# Side-chain edits in a minibinder against a Hypocreales thioredoxin domain

The starting design is a 94-residue minibinder modelled against a thioredoxin domain-containing protein from Hypocreales.

Target sequence: MSVVDITSKAQFDKLVEDNPYVALQAHASWCGPCKAISPFFVKHADALTKPNAVAFARFDTDDVPDLAFELGVRSIPAFYFFEKGDKSGSLQGANPPALKKSVEELAAKATDAPAAGADAPADKAEDAPLKTDENF

Starting design: GYMAKVVPKEYEGLPPPLYFSFKSEEEAEKFIEKLYKKYPKVKKAYLLTKEELEKYGFDENTEIVEVSAEEAIEFFEEWLELMKEYYPDFEFEN

A model of the two together, with the target as the first chain:
């Protein structure tokens, strides 16, 4: 299964550091609707995952409450999309067309980049100070 | 937009409802008619009221992908195939 199960915020931060494009599902073990939409999410992950470029993950909001709080999770299932370390969008509910469009648009950015496999990690940690901010 | 809720069959919370969004009431009603015609054993399909949209956490700030009636049918059919693959005891007939 291509979907990464996130058990800590640090694990998720690492995944986003290693993959410029990430789709994240927020769920819980007691959530029946999460189980129904998950087959779509897994199918998309199987089709669109690209090592070191496009990753699919999920986390249980009860197990990783600090990540749920940071994302502002109000209801589940919910999906969050990340581009080069920053949240770029979100989606909530069991809506298959919206999920498909969101993940396909995310993954297309990895394939539309010139030589995406060659230049996609231009923001590697050693030469990409994620914020070029200076001290006051 | 206009959102239709589909309850494919009555298993104690499974499968849960699916939601589809449309640009018009007429397109949503066309989907519902096509759905029942092709899958007459669907338990329930209907348009959500404004109050129901808010109750389920859908409001005017929710980003929505609107589809045609035909596209919604295609998504429903794909969902049936995926449910059968992921849940071996799941069965849903024409």
């Amino acid at each position: 299964m291509s979907v990464v199960d996130i058990t800590s915020k640090a694990q998720f931060d690492k995944l986003v550091e290693d993959n410029p494009y990430v789709a994240l599902q927020a769920h819980a073990s007691w959530c029946g609707p999460c189980k129904a939409i998950s087959p779509f999410f897994v199918k998309h992950a199987d089709a669109l995952t690209k090592p070191n470029a496009v990753a699919f993950a999920r986390f249980d909001t009860d197990d990783v409450p600090d990540l749920a709080f940071e994302l502002g999770v109000r209801s589940i299932p919910a999906f969050y999309f990340f581009e080069k370390g920053d949240k770029s969008g979100s989606l909530q509910g069991a809506n298959p067309p919206a999920l498909k469009k969101s993940v396909e648009e995310l993954a297309a950015k990895a394939t539309d980049a010139p030589a995406a496999g060659a230049d996609a990690p231009a923001d590697k940690a050693e030469d990409a100070p994620l914020k070029t901010d200076e001290n006051f | 937009g206009y959102m239709a809720k589909v309850v494919p069959k009555e298993y104690e919370g499974l499968p849960p409802p699916l939601y589809f969004s449309f640009k018009s009431e007429e397109e949503a009603e066309k989907f519902i008619e096509k759905l029942y015609k092709k899958y007459p054993k669907v338990k329930k399909a209907y348009l959500l009221t404004k109050e129901e949209l808010e109750k389920y956490g859908f409001d005017e700030n929710t980003e929505i992908v609107e589809v045609s009636a035909e596209e919604a049918i295609e998504f429903f059919e794909e969902w049936l195939e995926l449910m059968k693959e992921y849940y071996p005891d799941f069965e849903f007939e024409n």

The binder's second strand lies along a target loop, where binder Y19 forms a backbone hydrogen bond with target A94. Binder L18, F20, V65, V67 and F75 gather around the target helix that begins with P96 and P97. Binder E78, W79, L82 and Y86, on the third helix, cover another target helix bearing P39, F40, V42 and K43. From a loop, binder P16 reaches target P33 and A36.

All structures are computed, and so is each verdict on whether binding improves, weakens or holds; nothing is measured. Each variant is made from and compared with the working design, the best binder so far.

## 1. F20L+Y86E

F20L+Y86E scores far below the starting design. Binder F20, on the second strand, originally rests on target P96 and P97, and binder Y86 on target P39 and V42. The variant cannot be placed reliably. Aromatic rings pack well against proline, so losing either ring could be responsible.

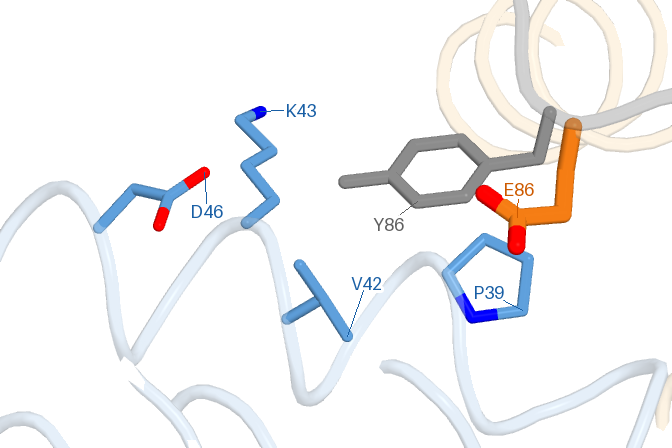
Y86E is shown near target P39, V42, K43 and D46, with the variant overlaid on the earlier pose, the old side chain gray, the new one orange and target residues blue. Here and below, any dashes link polar atoms that lie close in one sampled model; the description keeps to bonds found in a majority of the models.

## 2. V67F+L82W

V67F+L82W is predicted to destabilize the complex severely. Before editing, binder loop residue V67 meets target P97, while binder L82 sits against target P39, F40 and K43. Both replacements are larger and may crowd the interface, though no dependable arrangement emerges to confirm this.

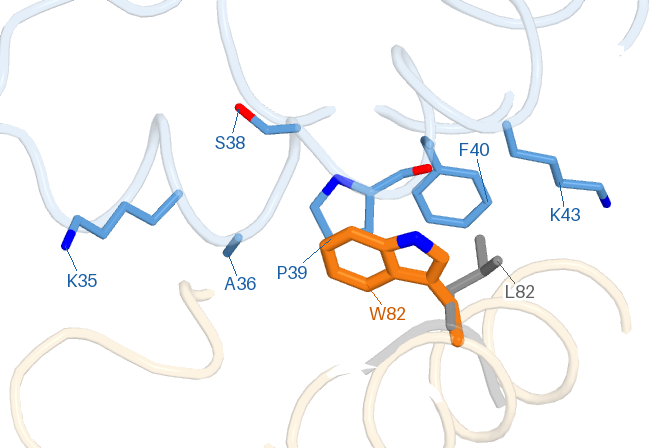
L82W is overlaid on the earlier pose beside target A36, P39, F40 and K43.

## 3. L18F+L82F

With L18F+L82F, predicted affinity falls sharply. Rigid rings replace the binder's strand leucine on target P96 and its helical leucine on target P39, F40 and K43. The new contacts are uncertain, but at least one site seems to need leucine's shape as well as its hydrophobicity.

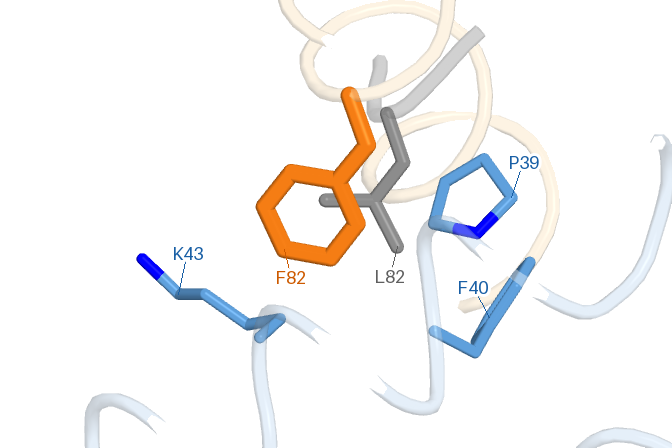
L82F appears with target P39, F40 and K43.

## 4. L14M+Y86L

L14M+Y86L scores below the starting design. Binder loop residue L14 only grazes target G32, whereas binder Y86 covers target P39 and V42. Leucine may cover that surface less well than a ring, but the edits are not separated and the variant has no trustworthy placement.

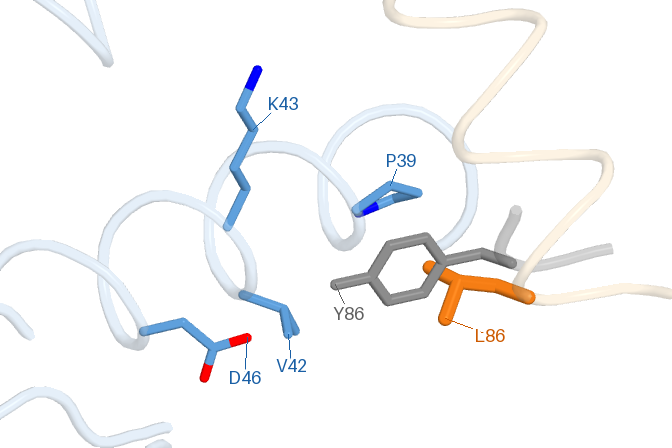
Y86L is drawn beside target P39, V42, K43 and D46.

## 5. F75Y+W79Y

F75Y+W79Y leaves predicted affinity about unchanged and is not kept. On the binder's third helix, Y75 preserves the packing against target P96, P97 and K100, and Y79 retains target F40 while adding A36. Binder E63 also gains a salt bridge to target K101. These aromatic exchanges appear to conserve the packing surface.

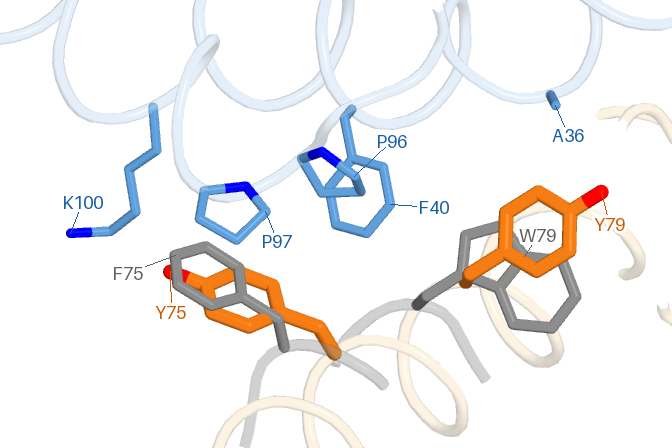
F75Y+W79Y is shown among target A36, F40, P96, P97 and K100.

## 6. F75L

F75L scores about level with the starting design, which remains the working design. The smaller leucine keeps target P97 but loses P96 and K100, while binder E12 gains a salt bridge to target K35. A ring at binder position 75 thus appears dispensable in this background.

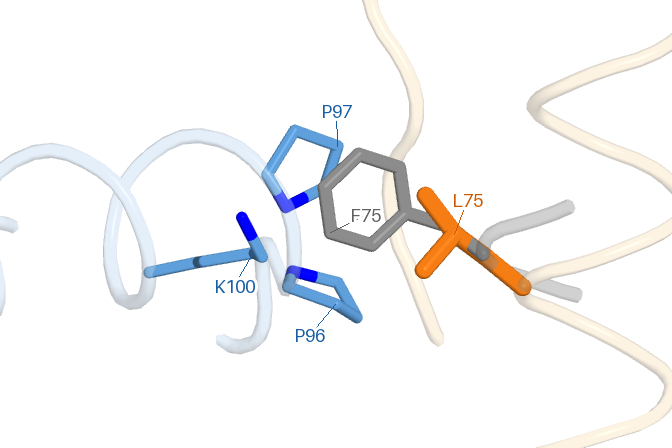
F75L appears beside target P96, P97 and K100.

## 7. M3Y+V65I

M3Y+V65I is predicted to destabilize the complex. Binder M3, on the first strand, initially skims target N95, and binder loop residue V65 lies against target P97, A98 and K101. Extra bulk at either site may fit poorly, but without a reliable model of the variant the cause stays open.

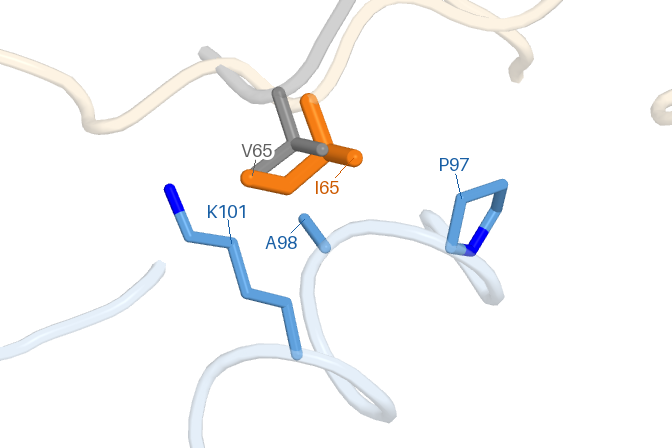
V65I is drawn with target P97, A98 and K101.

## 8. P17N+Y19F

P17N+Y19F scores far above the starting design and becomes the working design. In the binder loop, P17 scarcely reaches target A94, whereas N17 settles against target P33. Binder F19 keeps the backbone hydrogen bond and packing with target A94 and extends to N95. Releasing proline's backbone constraint may let the loop adjust, and removing the hydroxyl may let the ring sit closer; neither edit can be credited alone.

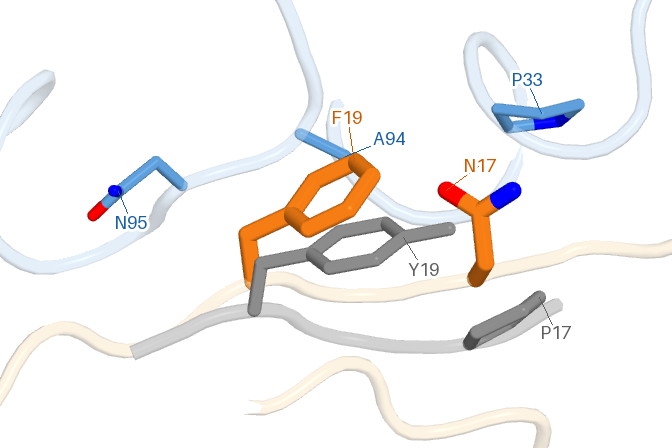
P17N+Y19F is shown with target P33, A94 and N95.

## 9. V65E+F75H

Predicted affinity falls steeply with V65E+F75H. Binder E65 keeps valine's contacts and adds a salt bridge to target K101, and binder S21 gains a hydrogen bond to target N95. However, binder F75 spans target F40, P96, P97 and K100 in the working design, and the more polar histidine retains only P97. The polar gains may not repay the lost hydrophobic packing.

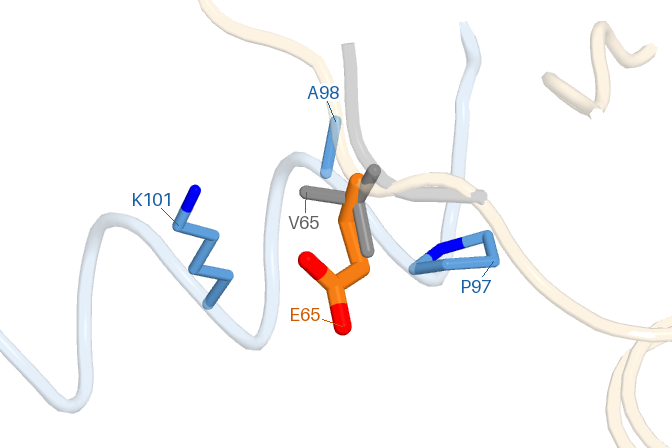
V65E appears with target P97, A98 and K101.

## 10. L14K+T62N

L14K+T62N scores roughly the same as the working design and is set aside. Binder L14 by now lies against target C31 and P33 and forms a backbone hydrogen bond with G32; lysine merely brushes target G32. In another binder loop, N62 gains packing on target L91 and Q92 and a hydrogen bond to the latter's backbone, where threonine has no lasting contact. Loss and gain may cancel.

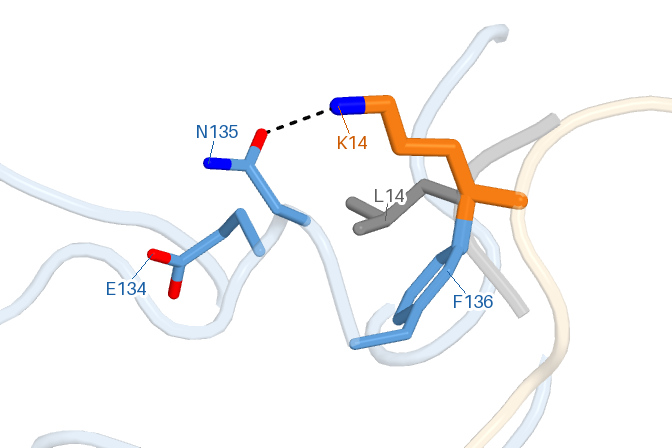
L14K is shown with target E134, N135 and F136, with the old binder overlaid on the new pose.

## 11. L18V+F19Y

L18V+F19Y is predicted to destabilize the complex greatly. Binder L18 bridges target A36 and P96, but the shorter valine only skims target A36 and A94. The restored tyrosine keeps its backbone bond but loses target N95, and binder N17 leaves target P33. Looser packing around the strand plausibly outweighs new contacts from binder S21 and M83 to target N95 and A36, respectively.

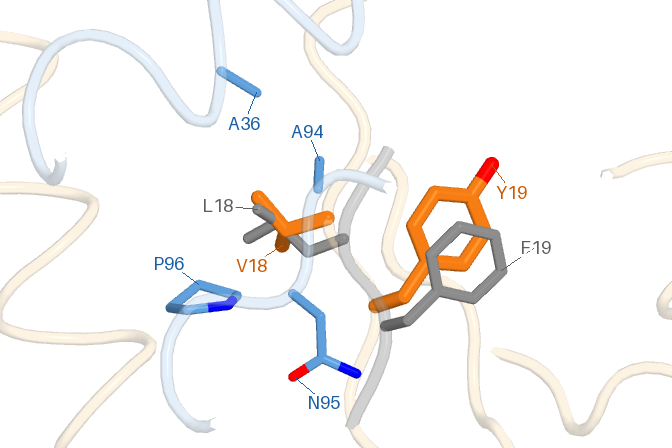
L18V+F19Y is drawn among target A36, A94, N95 and P96.

## 12. N17Y

With N17Y, predicted affinity rises, and the edit is carried forward. Both side chains contact target P33, but tyrosine offers a broad, flat face that probably suits the proline ring better. Binder S21 also gains a hydrogen bond to target N95, although that bond appears in poorer variants too.

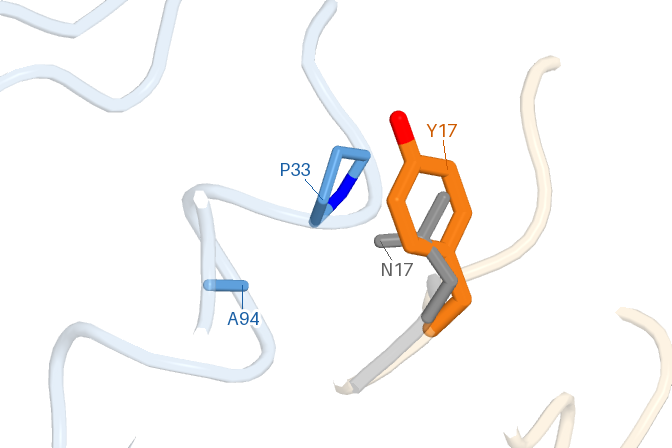
N17Y appears beside target P33 and A94.

## 13. L18I+F22L

L18I+F22L scores far below the working design. Binder I18 still meets target A36 and P96, binder position 22 has no persistent target contact before or after, and binder P16 gains packing on target A36. The contacts do not explain the result; these strand edits might disturb the binder's own packing.

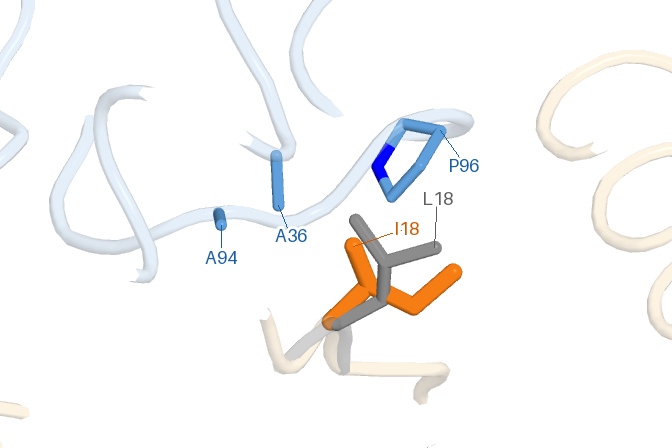
L18I is shown with target A36, A94 and P96.

## 14. Y17F

Y17F has little effect on predicted affinity, so tyrosine stays. Phenylalanine rests on the same target P33, and binder P16 gains contact with target A36. This isolated edit suggests that the ring does the work at binder position 17 and the hydroxyl adds little.

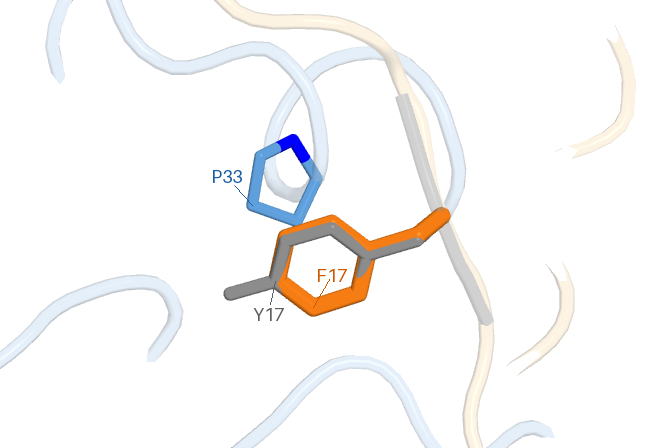
Y17F is drawn next to target P33.

## 15. F20A+L82E

For F20A+L82E, predicted affinity falls heavily. Alanine removes the binder ring over target P96 and P97, while glutamate puts a charge where leucine meets target P39, F40 and K43. No credible bound arrangement results. Either loss of nonpolar surface could matter, even with a target lysine nearby to pair with glutamate.

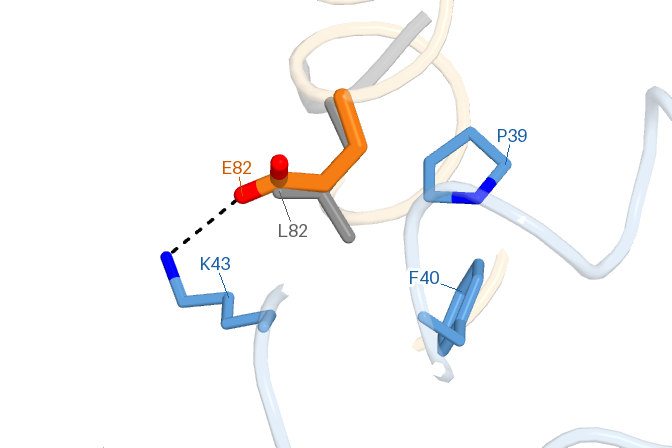
L82E appears with target P39, F40 and K43.

## 16. G57H+F75L

G57H+F75L scores far below the working design. Binder loop residue G57 grazes target Q92, and histidine makes only glancing contact with target R74 and Q92. Binder L75 keeps target P97 but gives up F40, P96 and K100, and binder S21 loses its hydrogen bond. Since F75L alone is neutral in variant 6, either the loop needs glycine's flexibility or the ring matters more now that it reaches target F40.

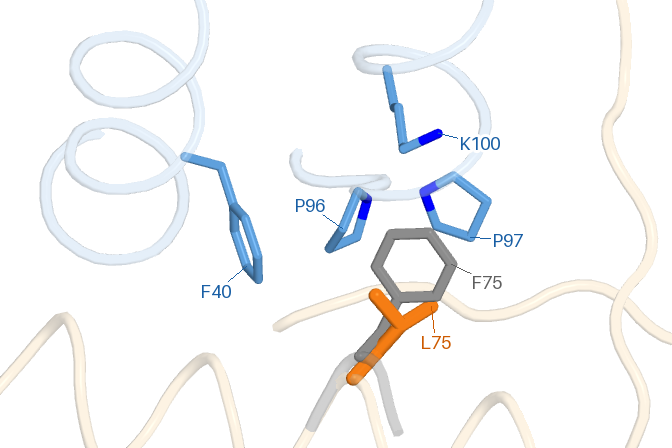
F75L is shown among target F40, P96, P97 and K100.

## 17. F75Y+L82I

F75Y+L82I is predicted to destabilize the complex strongly. Binder Y75 holds target P96, P97 and K100 but loses F40. Binder I82 keeps leucine's partners, and binder P16 gains target A36. Tyrosine is tolerated in variant 5, so the cost may lie in isoleucine's β-branching within a helix, or in losing a target F40 contact that binder position 75 lacks in that earlier background.

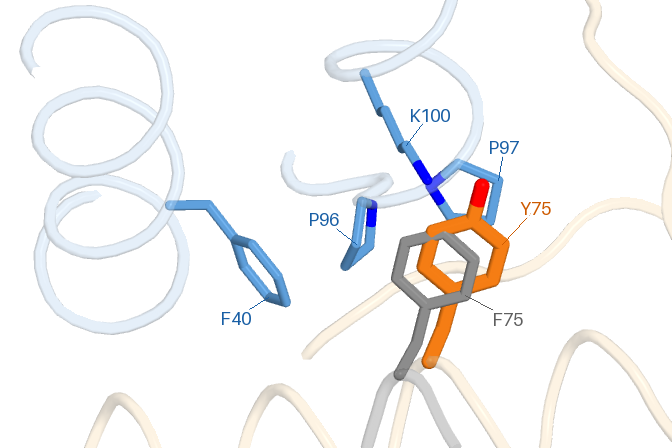
F75Y is drawn with target F40, P96, P97 and K100.

## 18. P16L+T62S

P16L+T62S scores above the working design, and both edits are kept. Binder P16 only brushes target G32, P33 and A36, whereas leucine packs against target G32 and A36. Nearby, binder L14 gains target G32 and K35, and binder E12 forms a salt bridge with that lysine. Neither threonine nor serine at binder position 62 makes steady target contact, which points to P16L without isolating it.

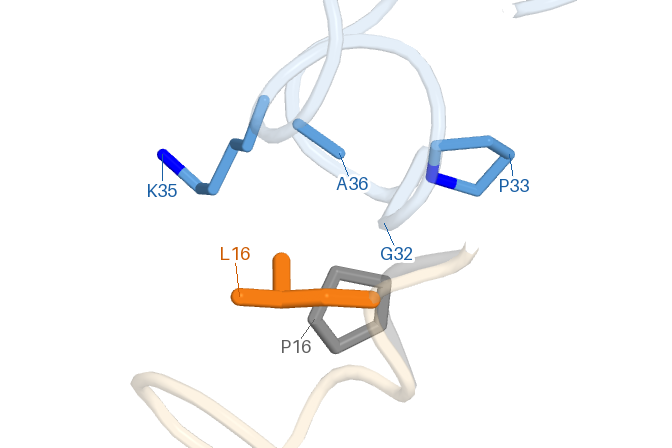
P16L appears with target G32, P33, K35 and A36.

## The resulting design and what the target favors

The best design is variant 18, which carries P16L+P17Y+Y19F+T62S relative to the start. It scores far above the starting design, and its interface is modelled with confidence.

Final sequence: GYMAKVVPKEYEGLPLYLFFSFKSEEEAEKFIEKLYKKYPKVKKAYLLTKEELEKYGFDENSEIVEVSAEEAIEFFEEWLELMKEYYPDFEFEN

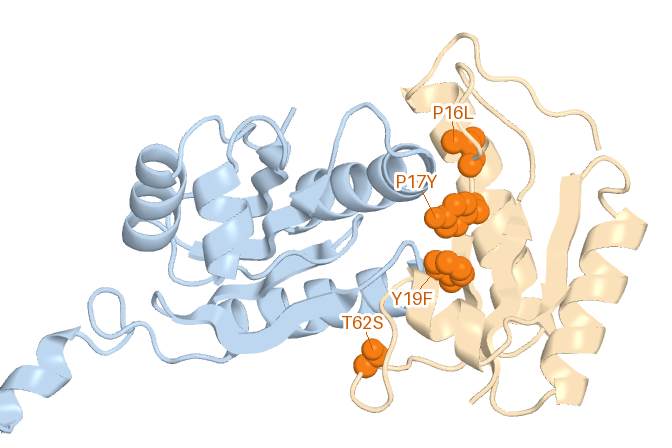
The whole final complex is shown with the target pale blue, the binder pale orange and side chains that differ from the start as orange spheres.

The predictions favor closely fitted nonpolar side chains over the target's prolines. In the binder loop, they favor an aromatic ring at position 17 against target P33, with tyrosine and phenylalanine serving about equally, and leucine at 16 beside target G32 and A36. Along the binder strand, they favor L18, F19 and F20, which cover target G93 to P97 around the backbone hydrogen bond to A94.

On the binder's third helix, the favored design keeps F75 between target F40 and P96, L82 on target P39, F40 and K43, and Y86 on target P39 and V42. Binder W79 adds packing on target F40, and binder V65 and V67 meet target P97. Binder E12 and E78 pair with target K35 and K43, respectively.

The predictions argue against replacing binder L18, F20, V65, L82 or Y86, even conservatively where that is tried, although every such loss involves a second edit. They also discourage giving up nonpolar packing for a salt bridge, or assuming that a substitution tolerated early remains harmless once the interface has shifted.